User: The target is a DUF1858 domain-containing protein from Lactobacillales: MNNTIDLSQPVANLLDKNPELLELLVELGFAPLANPQMRETVGRQVSLIQGAAMHGLPIEKIRDILVANGYEVTGLGE

The starting antibody Fv is: VH: QVQLVQSGAEVKKPGASVKVSCKASGYISTDAVSHWVRQAPGQGLEYMGWIILDNGFTNYAQKFQGRVTMTRDTSISTVYMEVRRLRSDDTAVYYCATYTISNFVWGQGTLVTVSS VL: DIVMTQSPSSLSASVGDRVTITCRASQNINNFLHWYQHEPGKAPKLLIYAADNLEGGVTSRFSGSGSGTDFTLTISTLQPEDFATYYCLQGYPLPRTFGGGTKVDIK

Co-folded model of the target and the binder:
């Protein structure tokens, strides 16, 4: 288990460590991440938790999808 | 369990402004996003916009751009929604709703009546 | 802003009926479509999130389906307490927008 994703850190920081997540996150509805300028501006200030809240997607669904793709997930405030 | 308590009903004249508060009881993560929705008499729900508590970023529906301002004061766990240059068709019940990491919580609603 | 077209605007049905309500998005919204129940005098209540996920504490008589642009809320066996207005709410793209609502009257 070598791919830990902290949902509370800025999404661009996650993408720096795990660039393969970009395609998955865009497919999950984070379409603004396809724009590099958005990644480097808003993505440095907004976590996946905050992004899910903006779109009304329960963060638990995002976690479950990441786990199904082989990631260990932290940062839900447990 | 977090509860959202909104400020009381208001009566305003056209051209005035109204600022509705929404205060959380209990813990609210800074990752929370507060959403605002209204319902005019006899009409459906209308989405207004949101604010991120952590950084104050906002997004407004096009209809409200330029007339609505959302702010927050995290020291007292409160968000505010202000509508300026009120018109009679701004008469509505205004709801705040905050999505936290565990669930979605709604305020009780605030009736704003705009009449001369 | 995205337009959500909800139909029908109202319906009457008997207890025990299967009720189907639809929403169509003006563009692809993936599965980011939520269903709310709203009773006069109360805050809206989330029923279904992300098209087909039942919210905790909500009766399994409610189900959702669809993706892309066409979405459906189904009440499998209508009960007296289901008298309410139902709204779809899209969560992507921003800003979020509601459908026009469907008022369900029990015969």
């Amino acid at each position: 288990m070598n791919n830990t994703i902290d949902l509370s850190q800025p999404v661009a920081n996650l993408l720096d460590k795990n660039p393969e997540l970009l395609e998955l996150l865009v497919e999950l509805g984070f379409a603004p991440l396809a724009n590099p300028q958005m990644r480097e501006t808003v993505g440095r200030q907004v976590s996946l938790i905050q992004g899910a809240a903006m779109h009304g997607l329960p963060i638990e669904k995002i976690r479950d999808i990441l786990v199904a793709n082989g990631y260990e997930v932290t940062g839900l405030g447990e | 369990q977090v509860q959202l308590v909104q400020s009381g009903a208001e009566v305003k004249k056209p051209g005035a402004s109204v600022k509705v508060s929404c205060k959380a009881s209990g813990y609210i993560s800074t990752d929370a996003v507060s959403h605002w929705v209204r319902q005019a008499p006899g009409q459906g729900l209308e989405y207004m916009g949101w604010i991120i508590l952590d950084n104050g970023f906002t997004n407004y529906a096009q209809k409200f751009q330029g007339r609505v301002t959302m702010t927050r004061d995290t020291s007292i766990s409160t968000v505010y929604m202000e509508v300026r240059r009120l018109r009679s068709d701004d008469t509505a019940v205004y709801y705040c709703a905050t999505y936290t990491i565990s669930n979605f919580v709604w305020g009780q609603g605030t009736l704003v009546t705009v009449s001369s | 802003d995205i337009v959500m077209t909800q139909s029908p605007s109202s319906l009457s049905a008997s207890v025990g009926d299967r009720v189907t309500i639809t929403c169509r998005a003006s563009q692809n919204i993936n599965n980011f479509l939520h269903w709310y129940q709203h009773e006069p005098g109360k805050a809206p209540k989330l029923l279904i999130y992300a098209a087909d996920n039942l919210e905790g504490g909500v009766t399994s008589r409610f189900s959702g389906s669809g993706s892309g642009t066409d979405f459906t809320l189904t009440i499998s066996t209508l009960q007296p307490e289901d008298f309410a207005t139902y709204y779809c709410l899209q969560g992507y793209p921003l800003p979020r927008t509601f459908g026009g609502g469907t008022k369900v009257d029990i015969k």

What is the site like?

Advisor: It is mostly helical, covering parts of target E27 to K61, with hydrophobic residues such as V46, M54 and L57 among polar ones such as Q50 and H55. All structures and outcomes here are computed, not measured. The starting Fv has no reliable placement on the target. Numbering is sequential along each chain and follows no antibody scheme.

User: What comes of heavy I52->T + heavy F57->L + light P93->D + light R96->M?

Advisor: The modelled interface improves, making this variant the parent for further mutations. The Fv now has a defined position, with light M96 against target H55, while the other new residues only graze the target. Trading a charge for a flexible nonpolar side chain may suit that histidine ring, but no mutation is tested alone.

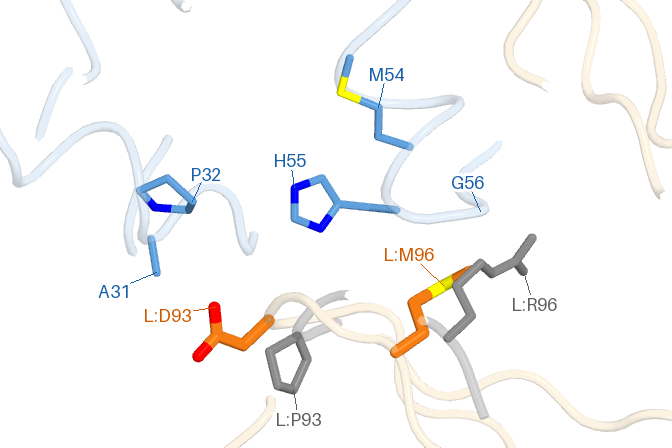
Light R96->M + light P93->D near target P32, M54 and H55, with old side chains gray, new ones orange and target residues blue. Dashes in these pictures mark polar contacts in a single prediction; the text counts only contacts that most of the models share.

User: What about light Y49->R?

Advisor: It is far inferior by the score, so the parent stays. Light Y49, a framework residue, rests against target P58, and with arginine the Fv cannot be placed reliably. Aromatic rings pair well with proline, and this particular parent may depend on that contact.

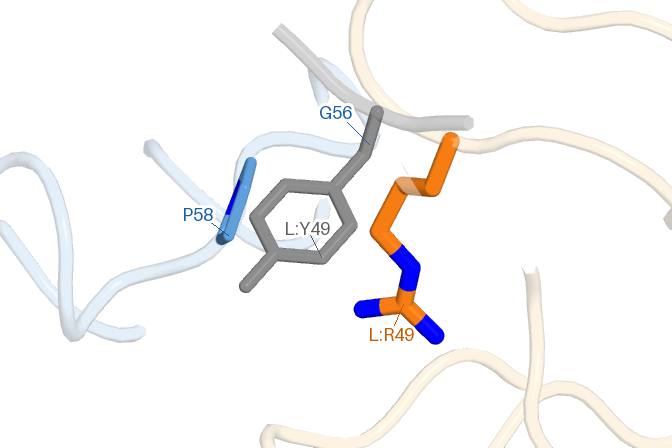
Light Y49->R beside target G56 and P58.

User: And light Y49->W + light Y92->Q?

Advisor: Predicted binding is about the same, and neither mutation is kept. Light W49 preserves the contact with target P58 and also reaches K61. Light Y92 lies against target G29, whereas glutamine only brushes target A31, P32 and H55. A gain and a loss may cancel, or both may be minor.

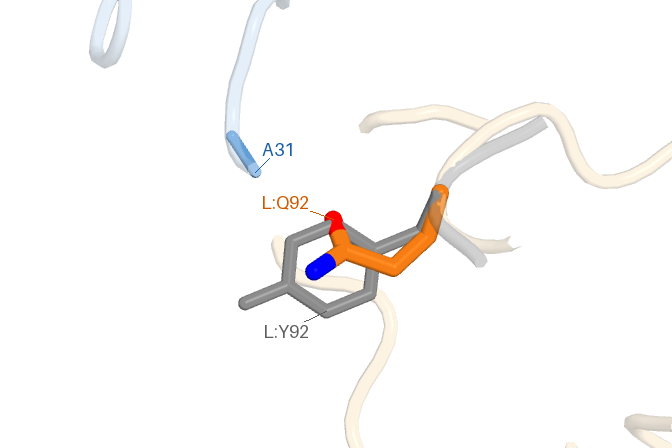
Light Y92->Q near target A31, with the old binder laid onto the new pose.

User: How does light P95->I fare?

Advisor: It is predicted to strengthen binding and is carried forward. Neither proline nor isoleucine has a lasting target contact here, but neighbouring light L94 moves from target H55 to the nonpolar P32 and M38. The benefit therefore looks indirect: removing proline's backbone constraint may let CDR-L3 settle differently.

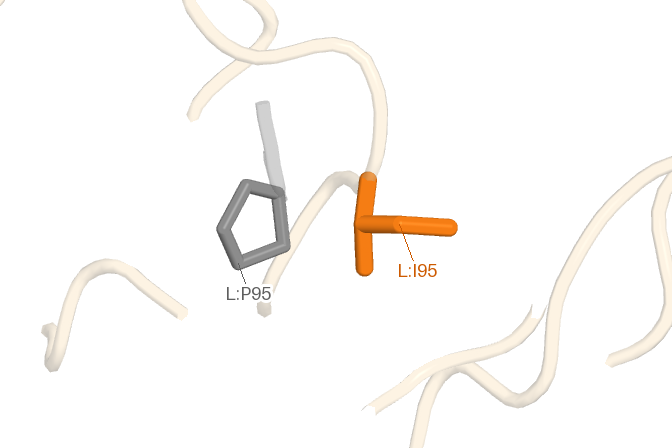
Light P95->I, with no target residue close enough to be drawn.

User: What does heavy T52->I + light G91->T do?

Advisor: This variant is superior by the score and becomes the parent. Heavy T52 only skims target V46, Q50 and M54, while the restored isoleucine, larger and nonpolar, fits against them. Light T91 keeps glycine's backbone hydrogen bond to target H55 and adds a side-chain bond to that residue's backbone.

Elsewhere, heavy D31 gains a hydrogen bond to target Q50, and heavy Y99 to the backbone of target G56. Heavy V33 leaves target Q50, and light H34 loses its bonds to the backbone of target H55 and G56. Either mutation, or both, could be responsible.

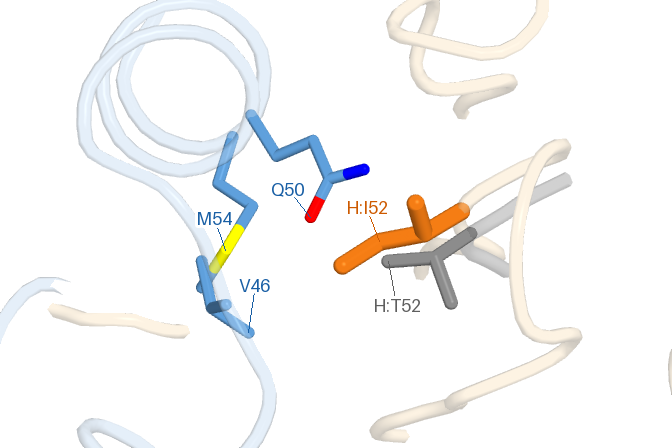
Heavy T52->I among target V46, Q50 and M54.

User: What happens with heavy D54->G?

Advisor: The modelled interface holds about level, and the parent is retained. Glycine gives up the aspartate's hydrogen bond to target Q50 and offers no lasting contact instead. That bond seems dispensable, perhaps because heavy D31 also engages the glutamine.

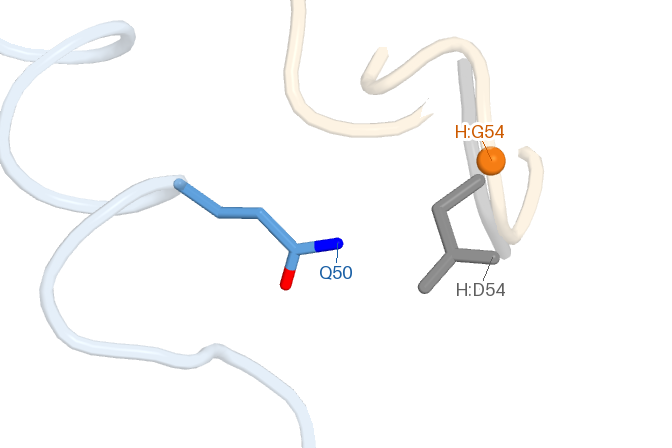
Heavy D54->G next to target Q50.

User: And light Y49->R on the present parent?

Advisor: The modelled interface improves, and arginine is kept. In this parent, light Y49 no longer rests on target P58 and only grazes K61, so there may be less to lose than before. Yet arginine puts a positive charge near that lysine, which should be unfavourable. The contacts do not explain the gain.

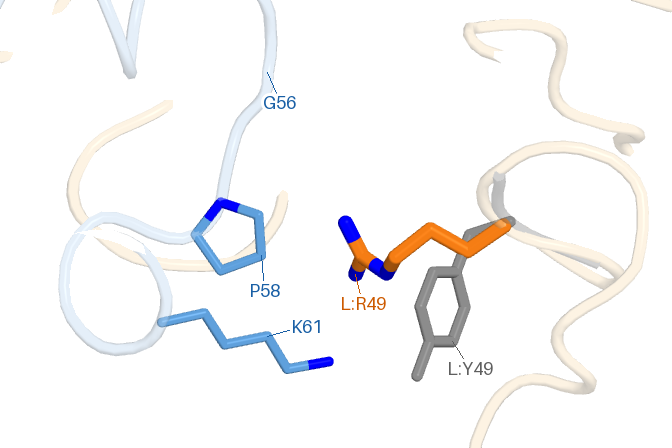
Light Y49->R near target G56, P58 and K61.

User: How about heavy H35->G + light Y92->V?

Advisor: The pair is predicted to weaken binding greatly and is dropped. Heavy H35 hydrogen-bonds to the backbone of target A53 and presses against M54, and glycine does neither. Light Y92 sits against target A31, which the shorter valine scarcely reaches.

Heavy D31, V33 and I52 also lose contacts, while the light chain gains some with target M54 and H55. This suggests a loosened heavy-chain grip, though the mutations' effects cannot be separated.

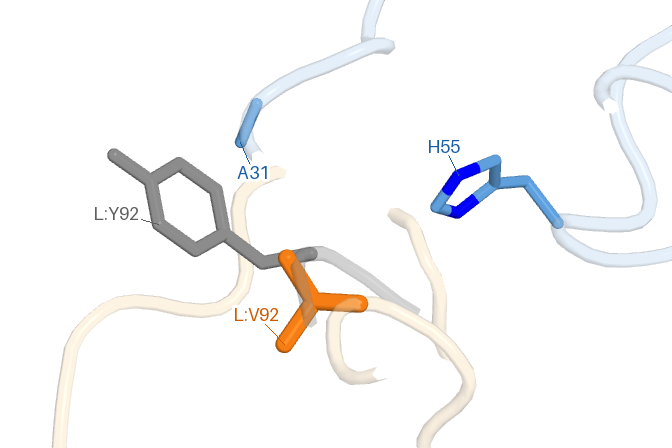
Light Y92->V beside target A31 and H55.

User: What does heavy I52->S give?

Advisor: The modelled interface deteriorates sharply, so isoleucine stays. Its contacts with target V46, Q50 and M54 shrink to a faint touch on M54. Light L94 picks up target M54 and H55 without making up the loss. Serine is probably too small and polar to cover this patch.

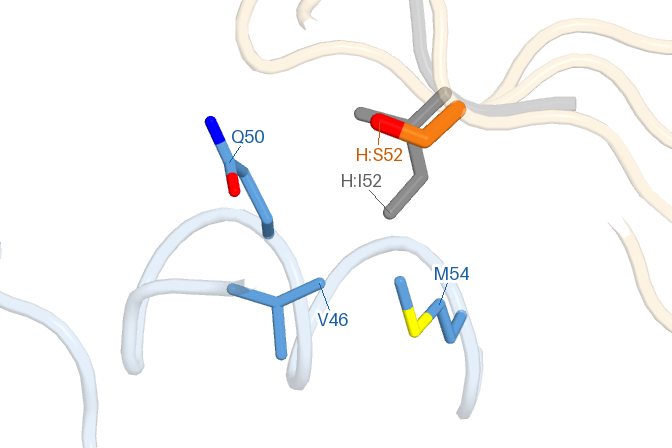
Heavy I52->S facing target V46, Q50 and M54.

User: And heavy I52->N + heavy L57->I + heavy Y99->L + light D93->N?

Advisor: By the score, this is far inferior to the parent, and it has no dependable pose. In the parent, heavy Y99 lies along target A53, G56 and L57 and hydrogen-bonds to the backbone of the latter two, which a leucine side chain cannot do. Heavy I52's patch, heavy L57's contact with target Q45 and light D93's faint touch on target H55 are also at stake, so the cause is uncertain.

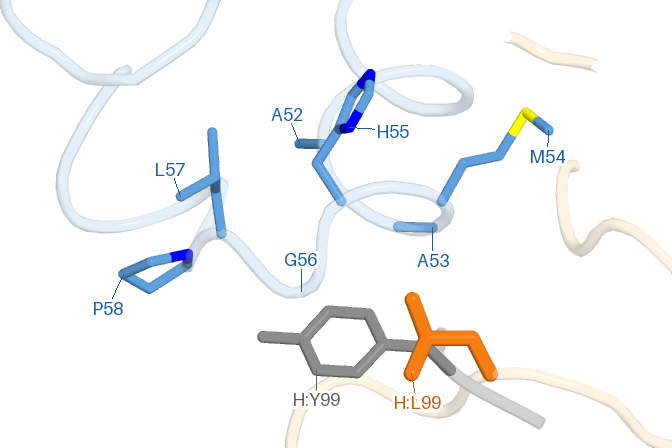
Heavy Y99->L along target A52 to P58.

User: What about heavy D54->H + heavy Y99->V?

Advisor: Predicted binding weakens severely, with no reliable placement, and the parent stands. Heavy D54's bond to target Q50 already appears expendable, which points toward the loss of the tyrosine's ring and hydroxyl around target G56 and L57. A bulky histidine could still do harm of its own.

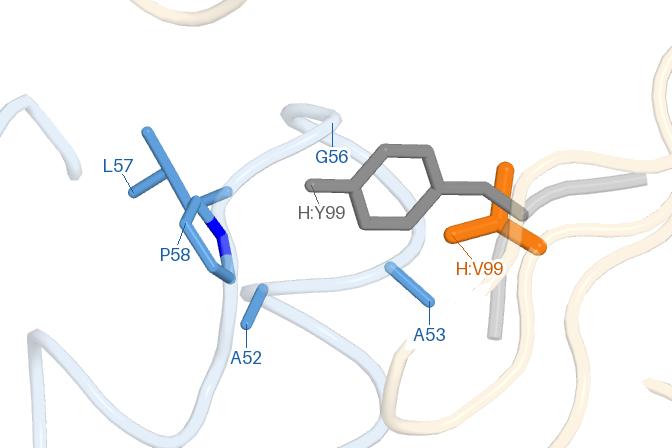
Heavy Y99->V near target A53, G56 and L57.

User: How does heavy H35->S + heavy Y99->V compare?

Advisor: It is far inferior by the score and is discarded. The Fv finds no settled position. Both original residues bond to the target backbone, heavy H35 at A53 and heavy Y99 at G56 and L57, and the shorter replacements probably cannot span those gaps.

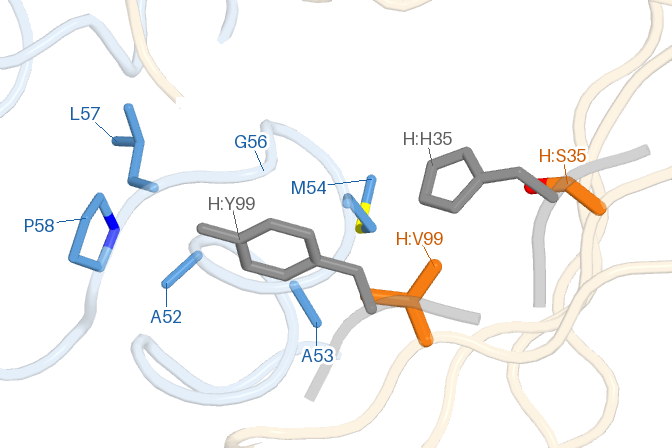
Heavy H35->S + heavy Y99->V around target A53, M54, G56 and L57.

User: And heavy L57->G + heavy Y99->L?

Advisor: The modelled interface deteriorates badly, leaving the pose uncertain and the parent in place. Glycine removes the side chain that meets target Q45, while leucine at heavy 99 offers nonpolar bulk without a hydroxyl. Hydrophobicity alone may be insufficient there, although glycine could also loosen CDR-H2.

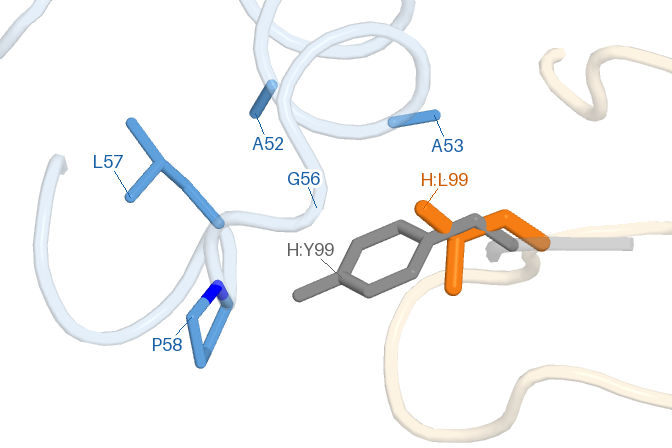
Heavy Y99->L beside target A53, G56 and L57.

User: What is the effect of heavy D31->Q?

Advisor: It is predicted to weaken binding, so aspartate remains. Glutamine keeps the contacts with target I49 and Q50, including the hydrogen bond to Q50, and adds a bond to target S47. However, heavy I52 comes away from target V46 and M54. The new bond seems to be worth less than that nonpolar contact.

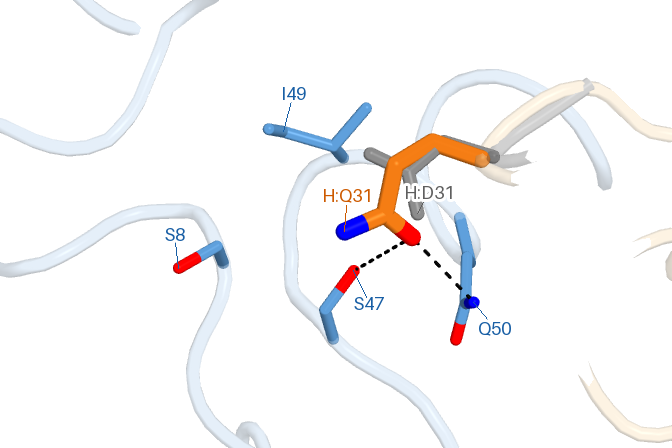
Heavy D31->Q near target S47, I49 and Q50.

User: What about heavy H35->Y?

Advisor: This variant is far inferior by the score and is not kept. No trustworthy pose remains. Histidine fits against target M54 while bonding to the backbone of A53, and tyrosine may be too long to do the same. Together with the glycine and serine variants, which carry other mutations too, this suggests a narrow size requirement.

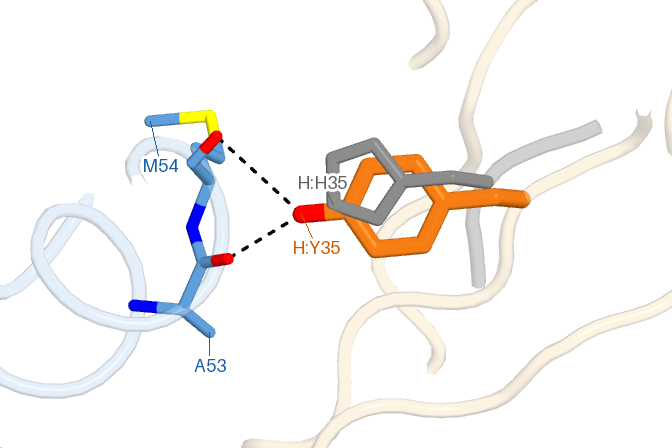
Heavy H35->Y next to target A53 and M54.

User: And heavy V33->W + heavy L57->S + heavy Y99->W + light T91->P?

Advisor: Binding is predicted to weaken greatly, and the Fv has no clear placement. The tryptophans may crowd the stretch from target A53 to L57, where heavy V33 and Y99 fit. Serine offers target Q45 less surface, and proline lacks the backbone NH and hydroxyl that threonine can offer target H55. Any of these could contribute, and none is kept.

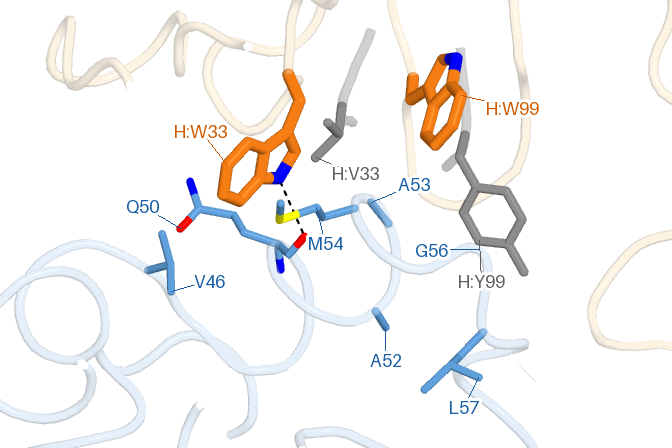
Heavy V33->W + heavy Y99->W around target A53, M54, G56 and L57.

User: Which design is best overall?

Advisor: It is the parent that emerges when light Y49->R is accepted: VH: QVQLVQSGAEVKKPGASVKVSCKASGYISTDAVSHWVRQAPGQGLEYMGWIILDNGLTNYAQKFQGRVTMTRDTSISTVYMEVRRLRSDDTAVYYCATYTISNFVWGQGTLVTVSS VL: DIVMTQSPSSLSASVGDRVTITCRASQNINNFLHWYQHEPGKAPKLLIRAADNLEGGVTSRFSGSGSGTDFTLTISTLQPEDFATYYCLQTYDLIMTFGGGTKVDIK

It differs from the start by heavy F57->L + light Y49->R + light G91->T + light P93->D + light P95->I + light R96->M. It is far superior to the start by the score, and its interface is predicted with confidence.

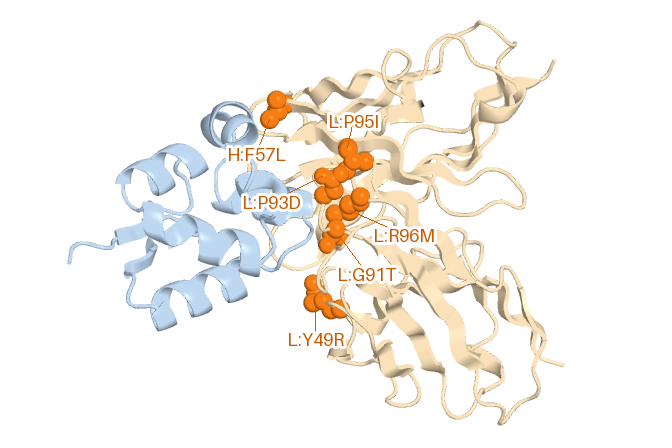
The whole final complex, with the target pale blue, the binder pale orange and side chains that differ from the start as orange spheres.

User: What does this target want from a binder?

Advisor: The predictions favour hydrogen bonds to the target backbone from A53 to I59, supplied by the compact ring of heavy H35, the long aromatic side chain of heavy Y99, the small hydroxyl-bearing light T91 and the backbone of heavy I101.

Around these, they favour closely fitting hydrophobic side chains. Heavy V33, W50 and I52 surround target M54, light M96 meets target H55, light F32 covers target L28, G29 and L57, and light L94 reaches target P32 and M38, apparently helped by isoleucine at light 95. Near target Q50, aspartate is preferred to glutamine at heavy 31, while heavy 54 tolerates glycine.

They disfavour a small polar residue at heavy 52 and resizing heavy H35. Every variant replacing heavy Y99 also fares badly, though none changes it alone. Arginine at light 49 hurts one parent and helps another, so it needs judging afresh in each design.